# Side chains at the interface of a minibinder and a DUF3888 protein

The target is a DUF3888 domain-containing protein from Bacillales: MDMFFSLLLPNVQEAVSNYYSDYLTISPLVYPYQIKILKMERTNGYRGFIFLVTLEVTPVVGPHNPVGRDQLTFSITPGEVKLKKFKHMETYELPPNWQDIIKKRK

The starting design is a 90-residue minibinder: QHSIIFPILSEEDKKEDMKMVSSMMKKLDAIYKKYGKDPELARIYRIAKKAYNELKAGEGLTNDEWEMHSLLFATFSNAVLREGKKLAAQ

Here is the predicted structure of the unmutated complex.
């Protein structure tokens, strides 16, 4: 499982970076231990080699301060990994010394 | 909790899957011939190749084993393609 997560990590990191880019001045990171499989399925009733994998991740900043909890769904075929859904579940409050990375809009 | 839902595949479904798997494996073999001296590419290629060989033999696999090898193959084939593109760009 750790090897599996490591190979999906570039796709996970890209999705997380894209989501948080409007909220944080730095990109939070996802480490393999922070990935949890919620669902793995082959596309129901669909002929073809397509898996759907839903992961829950907890991106972190600095000394692993969590910034959120997110659910990502990927479709996986032999030639493609594609993000199908990004659902932001929760935003965590950062410690005071990290709150300056939150983007401010005027 | 978590849910893993693998349908029970017919032998016809497995044969159709194997057409795609075999076609992709040929592409991975070509990448390995070109860049197989790279340790990371060789490592991920061997994992994909092992999954391919399990599927190709097919005998004695439960449905869950078939689906796990299929998922491993799909995942690692993407890793080989990605690493091959990275090495080609150097």
């Amino acid at each position: 499982m750790d090897m599996f997560f490591s190979l999906l990590l570039p796709n996970v990191q890209e999705a997380v970076s894209n989501y948080y880019s409007d909220y944080l001045t730095i990109s939070p990171l996802v480490y393999p231990y922070q990935i949890k499989i919620l669902k793995m399925e082959r596309t129901n009733g669909y002929r073809g080699f397509i898996f759907l994998v839903t992961l829950e991740v907890t991106p972190v900043v600095g000394p692993h301060n969590p910034v959120g909890r997110d659910q990502l769904t990927f479709s996986i075929t032999p030639g493609e990994v594609k993000l199908k859904k990004f659902k932001h579940m929760e935003t965590y409050e950062l410690p005071p010394n990290w709150q300056d990375i939150i983007k401010k809009r005027k | 909790q978590h849910s893993i839902i693998f349908p029970i595949l017919s032998e016809e479904d497995k044969k159709e899957d194997m057409k795609m798997v075999s076609s992709m494996m040929k592409k991975l073999d070509a990448i390995y011939k070109k860049y197989g001296k790279d340790p990371e590419l060789a490592r991920i290629y061997r994992i994909a190749k092992k999954a391919y060989n399990e599927l190709k033999a097919g005998e004695g696999l439960t449905n869950d084993e078939w689906e796990m090898h299929s998922l491993l193959f799909a995942t690692f084939s993407n890793a080989v393609l990605r690493e091959g593109k990275k090495l080609a760009a150097q």

The binder has a short strand followed by three helices. The strand pairs with the target's backbone at Leu38 and Met40. Helices 1 and 3 cover a largely hydrophobic target surface that includes Phe49, Phe51 and Pro78, with Arg42 alongside, while helices 2 and 3 meet the target helix carrying Met3, Phe4 and Leu7.

All structures here are computational predictions, and each outcome comes from scoring the modelled interface rather than from an experiment. Every design is built from, and compared with, the baseline, meaning the best design so far.

## The strand and the surrounding helices

The first design combines L9Y, I44L and R82P. The binder's Leu9, in a loop, only grazes target Arg42, and Ile44 in helix 2 is just within reach of target Leu7. Arg82, in helix 3, rests against target Pro10 and hydrogen-bonds to target Asn11.

This is a much poorer predicted binder, and the baseline stays. The model cannot place it reliably on the target, so there are no new contacts to read. Proline is a plausible culprit, since it lacks the backbone NH that a helix uses, but the three mutations are not separated.

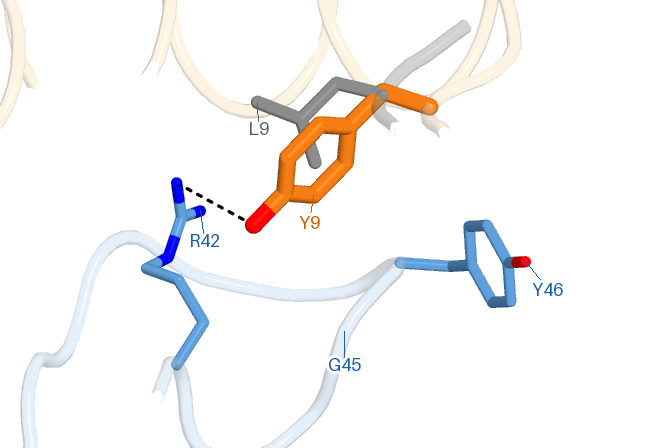
L9Y near target Arg42, Gly45 and Tyr46, with the old side chain in gray, the new one in orange and target residues in blue. Each close-up shows one of several predicted models, with close polar atoms joined by dashes; the discussion ignores those that don't recur across predictions.

I5E puts an acid into the binder's strand, where Ile5 makes a backbone hydrogen bond with target Met40. Predicted binding is about the same, and isoleucine stays. Glu5 only brushes target Met40 and Glu41, so the contacts do not explain why the change costs so little.

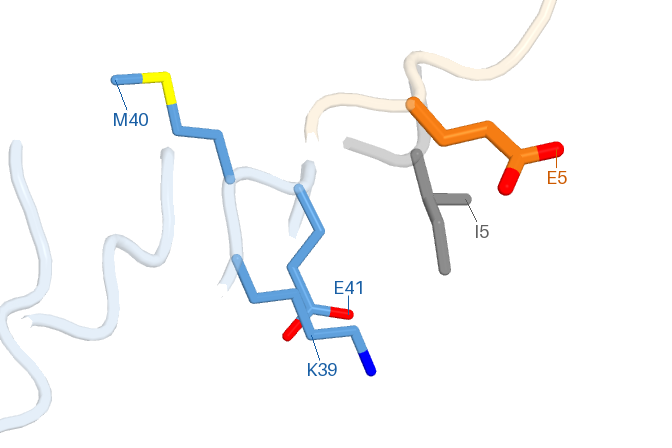
I5E beside target Lys39, Met40 and Glu41.

A74Y enlarges a helix 3 residue that nestles against target Phe49, Thr77 and Pro78. The result is neither a better nor a poorer predicted binder, and it is not kept. Tyr74 extends to target Phe51 and Ile76, and hydrogen-bonds to the target's Arg42 and Phe49 backbone. Meanwhile, binder Ser3 and Ile5 lose their backbone bonds to target Leu38 and Met40, respectively. The local gain may be offset by weaker strand pairing.

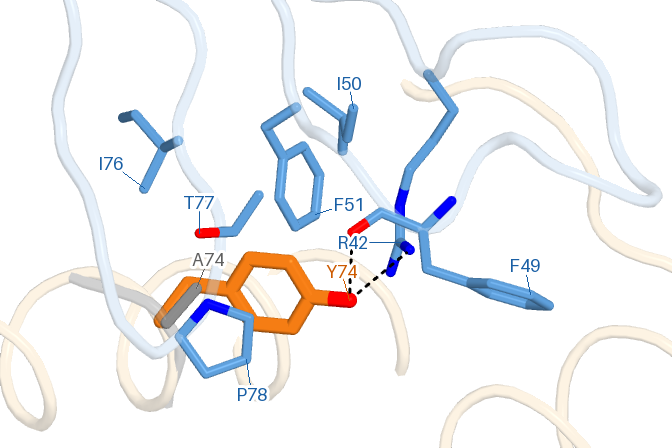
A74Y among target Arg42, Phe49, Phe51, Ile76, Thr77 and Pro78.

I5K tries a positive charge in place of Ile5, the backbone partner of target Met40. It makes a comparable predicted binder, leaving the baseline unchanged. Lys5 keeps the backbone bond, which suggests that the pairing does not require a hydrophobic side chain here.

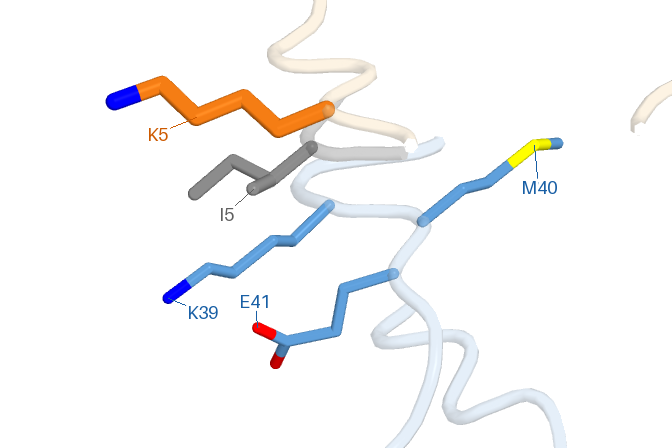
I5K next to target Lys39, Met40 and Glu41.

In helix 2, R43F replaces an arginine that hardly reaches target Met3. As a predicted binder, this design is level with the baseline and is set aside. Phe43 lies against that methionine, a reasonable partner for an aromatic ring, but binder Ser3 loses its backbone bond to target Leu38. These effects may cancel.

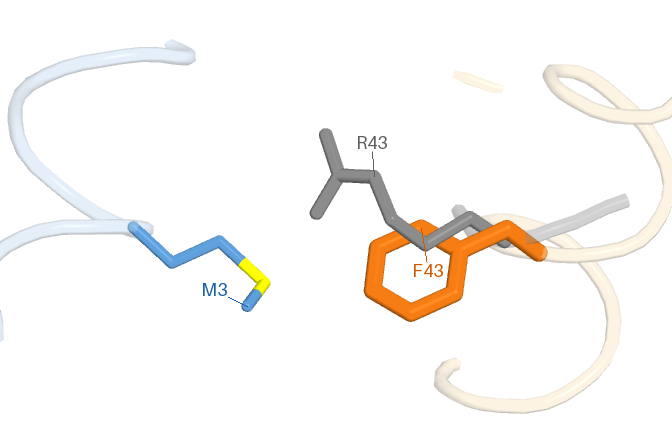
R43F beside target Met3.

The next design joins S3E, I5N and A74Y. Binder Ser3 pairs with the backbone of target Leu38 and Met40, Ile5 pairs with target Met40, and Ala74 touches target Phe49, Thr77 and Pro78.

Together they give an equivalent predicted binder, so the starting design remains the baseline. The strand's backbone bonds survive, Glu3 adds contact with target Lys39, and Tyr74 again hydrogen-bonds to target Arg42. However, binder Val21 and Ser70 lose touch with target Phe49, as does Leu71 with target Met40. A neutral total like this can conceal opposing effects.

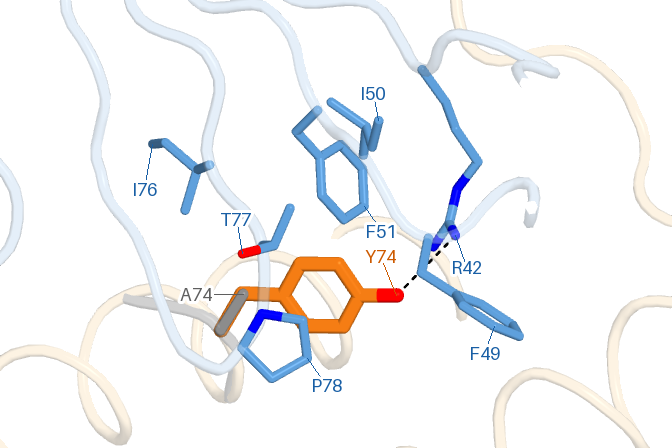
A74Y in the triple mutant, with target Arg42, Phe49, Phe51 and Pro78.

S3E now comes alone, changing the serine whose backbone pairs with target Leu38 and Met40. This design is a better predicted binder and becomes the baseline. Glu3 preserves the pairing and lies along target Lys39, while binder Ile5 gains contact with target Lys39 and Glu41, and binder Arg43 with target Met3. The longer side chain probably helps seat the strand. Its charge also suits a neighboring lysine, although no salt bridge is modelled.

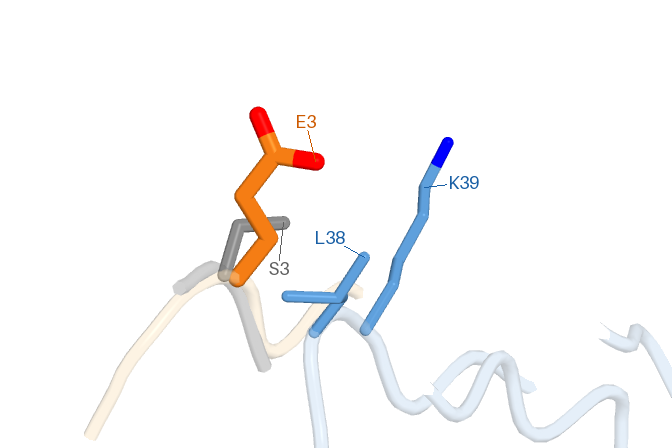
S3E alongside target Leu38 and Lys39.

## The surface around target Met40, Arg42 and Phe51

A74Y returns with Glu3 in place and Ile5 retained. In this baseline, Ala74 contacts target Thr77 and Pro78. The mutation yields a poorer predicted binder, and alanine stays.

Tyr74 again hydrogen-bonds to the target's Arg42 and Phe49 backbone, but binder Ile5 loses its contacts with target Lys39 and Glu41. Each design with this tyrosine gives up contacts elsewhere, so its bulk may shift how the binder sits. That could cost more once the strand is better seated.

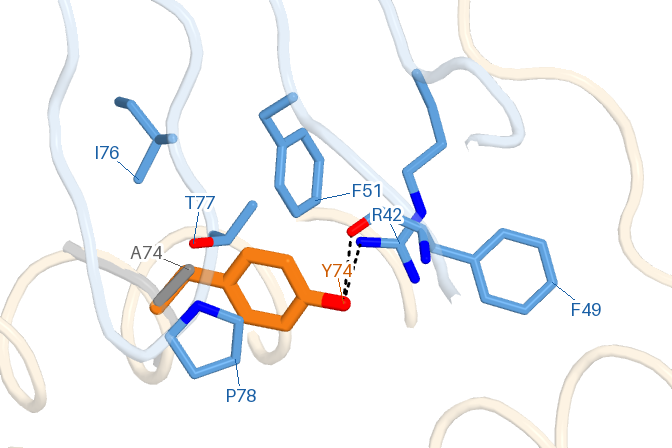
A74Y on the Glu3 baseline, with target Arg42, Phe49, Phe51 and Pro78.

F6L alters the loop just after the binder's strand, where Phe6 lies against target Met40, Glu41 and Phe51. Leucine makes a poorer predicted binder and is dropped. It still meets the first two but falls short of target Phe51, and binder Ile5 loses side-chain contacts and a backbone bond to target Arg42. The ring's reach probably anchors the end of the strand.

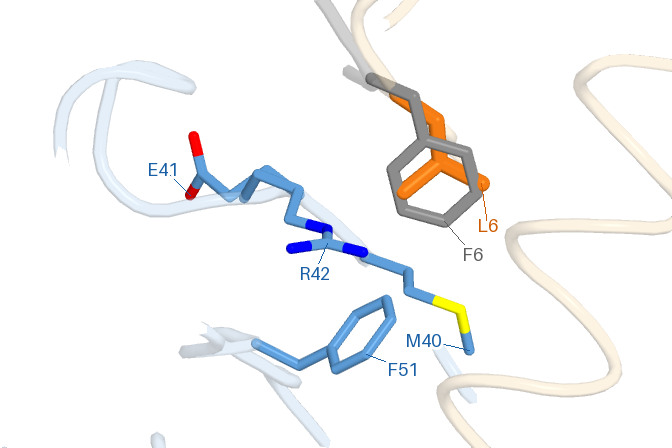
F6L facing target Met40, Glu41, Arg42 and Phe51.

E67Q removes a charge from helix 3, where Glu67 forms a salt bridge with target Arg42 and touches target Phe51. The design is a better predicted binder, and Gln67 joins Glu3 in the baseline. Glutamine stays against target Arg42 and hydrogen-bonds to it. Binder Asp17 already offers that arginine a countercharge, so a neutral amide may keep a useful polar contact while being cheaper to bury than a second carboxylate.

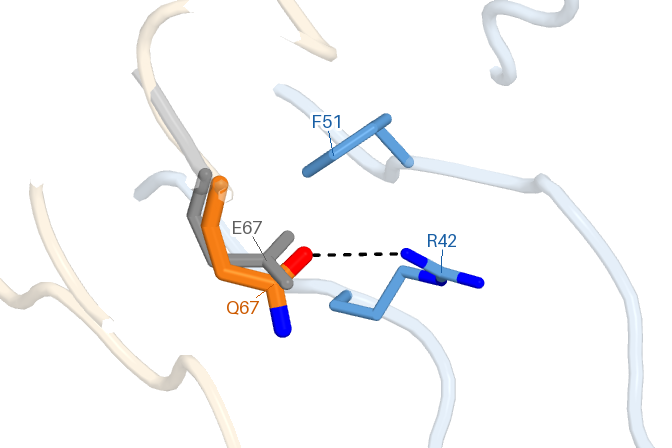
E67Q with target Arg42 and Phe51.

I4S puts a small polar residue in the strand, where Ile4 leans on target Met40. A much poorer predicted binder results, so Ile4 is retained. Ser4 makes no lasting contact, binder His2 loses target Leu38, and Glu3 loses both its bond to that leucine and its contact with target Lys39. Isoleucine probably contributes both hydrophobic cover for the methionine and a branched shape that favors a strand.

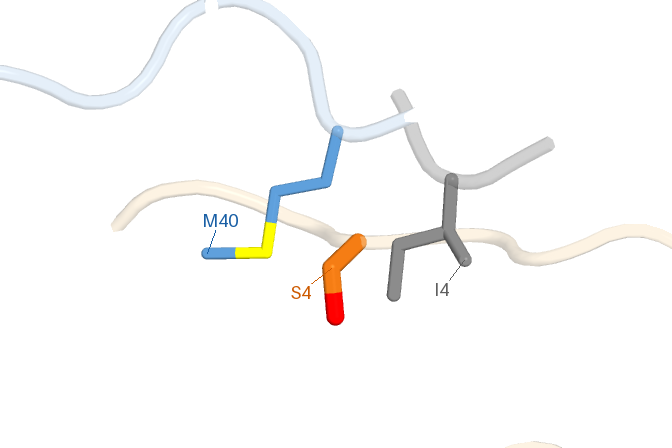
I4S beside target Met40.

F6R, L71E and F76Y change three hydrophobic residues together. Binder Phe6 touches target Met40, Glu41 and Phe51. In helix 3, Leu71 sits among target Phe4, Met40, Phe51 and Val53, and Phe76 meets target Met3 and Leu7.

The combination is a far poorer predicted binder and is discarded. Neither Arg6 nor Tyr76 holds a stable contact, Glu71 retains only target Met40 and Phe51, and binder Gln67 loses its hydrogen bond to target Arg42. Placing charges against a nonpolar surface is a likely cause, though no single mutation can be blamed.

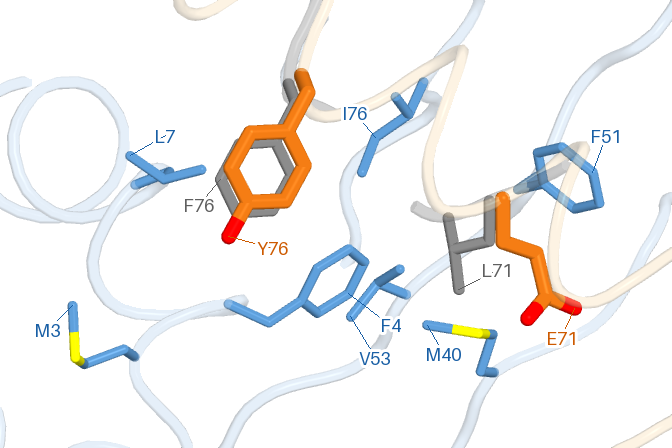
L71E and F76Y with target Met3, Phe4, Leu7, Met40, Phe51 and Val53.

F6I exchanges the ring that contacts target Met40, Glu41 and Phe51 for a beta-branched side chain. This design is a much poorer predicted binder, and Phe6 stays. Ile6 fails to settle on the target, and binder Ile4 and Met68 both lose target Met40. Binder His2 gains a bond to the backbone of target Ile37 but loses target Leu38. Taken with F6L, this suggests that position 6 needs the length and flat shape of the ring as well as its hydrophobicity.

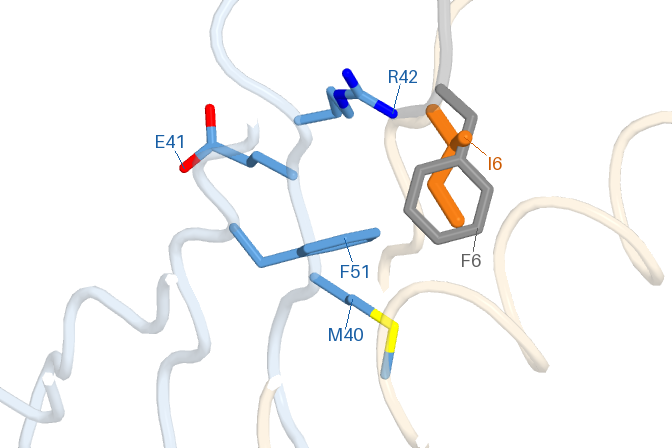
F6I facing target Met40, Glu41, Arg42 and Phe51.

## The strand's ends and the helical contacts

H2I changes the residue just before the binder's strand, where His2 touches target Ile37 and Leu38. It gives a better predicted binder and is carried forward with Glu3 and Gln67. Ile2 contacts only target Ile37. A nonpolar side chain may suit that neighbor better than histidine does, but the contacts alone do not explain the gain.

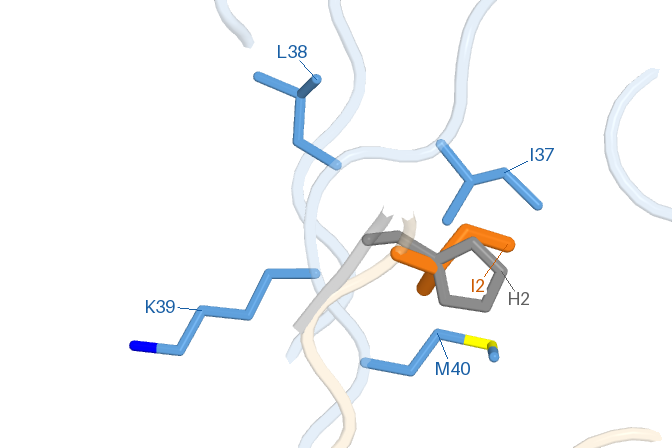
H2I near target Ile37, Leu38, Lys39 and Met40.

D17E lengthens an acid in helix 1 that forms a salt bridge with target Arg42 and rests on target Phe49. The outcome is a poorer predicted binder, so Asp17 remains. Glu17 keeps both interactions, and binder Pro7 even gains contact with target Asn44, leaving no obvious cause. Perhaps the longer, more flexible side chain pays more to hold the same geometry.

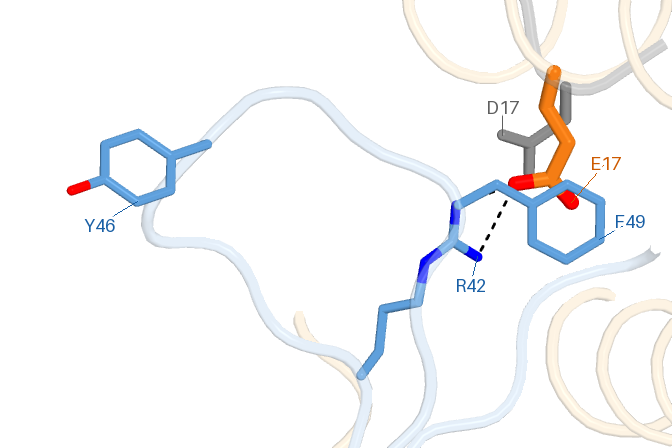
D17E with target Arg42, Tyr46 and Phe49.

M24Y, L72M and F76A come as a set. Met24 in helix 1 touches target Pro78, while in helix 3 Leu72 skims target Phe4 and Phe76 contacts target Leu7. This design is a better predicted binder, and all three mutations enter the baseline.

Tyr24 spans target Pro78 and Gly79, Met72 settles against target Phe4, and Ala76 still touches target Leu7. In helix 2, binder Arg43 now hydrogen-bonds to target Ser6, and Ile44 and Ile47 reach target Leu7. Aromatic rings stack well on proline, and a smaller residue at 76 may let helix 2 approach, but the credit belongs to the set.

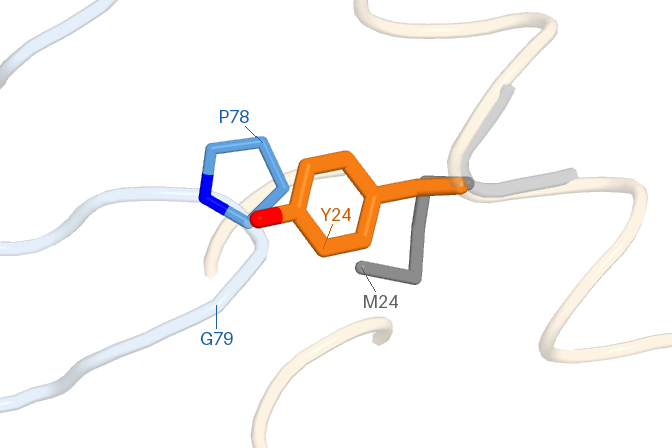
M24Y beside target Pro78 and Gly79.

I5W brings a large ring to the strand, where Ile5 now contacts target Lys39 and Glu41 and pairs with the backbone of target Met40 and Arg42. It is about as good a predicted binder as the baseline, which keeps Ile5. Trp5 reproduces the same contacts. As with the earlier substitutions here, side-chain identity seems to matter little.

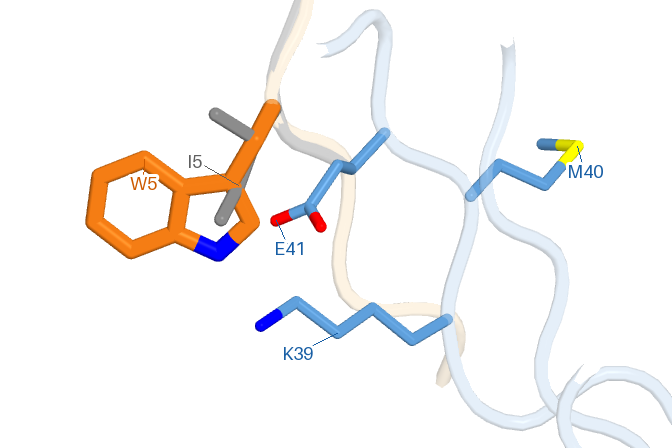
I5W alongside target Lys39, Met40 and Glu41.

## The whole interface

The best design of the series carries H2I, S3E, M24Y, E67Q, L72M and F76A. It is a far better predicted binder than the start, and its interface is modelled with confidence.

Its sequence is: QIEIIFPILSEEDKKEDMKMVSSYMKKLDAIYKKYGKDPELARIYRIAKKAYNELKAGEGLTNDEWQMHSLMFATASNAVLREGKKLAAQ

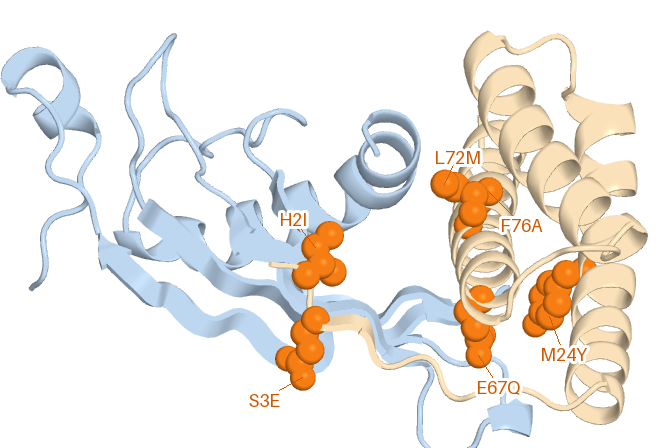
The final complex, with the target in pale blue, the binder in pale orange and side chains that differ from the start as orange spheres.

The predictions favor a binder strand paired with the target's backbone from Leu38 to Arg42, supported by isoleucine at binder position 4 against target Met40 and phenylalanine at 6 reaching target Phe51. They prefer isoleucine at 2 beside target Ile37 and glutamate at 3 beside target Lys39. Position 5 tolerates acidic, basic and aromatic side chains.

Around target Arg42, the favored arrangement is a short acid at binder position 17 and a neutral amide at 67. Nearby, binder Leu71 fills the hydrophobic center, and alanine suffices at 74. Tyrosine at 24, methionine at 72 and alanine at 76 are favored as a group, covering the target's Pro78, Phe4 and Leu7.

The predictions argue against serine at binder position 4, aliphatic replacements at 6 and a longer acid at 17. Tyrosine at 74 adds local contacts with no net predicted benefit. Charges at 6 and 71 and proline in helix 3 are also best avoided, although that evidence comes only from combined mutations.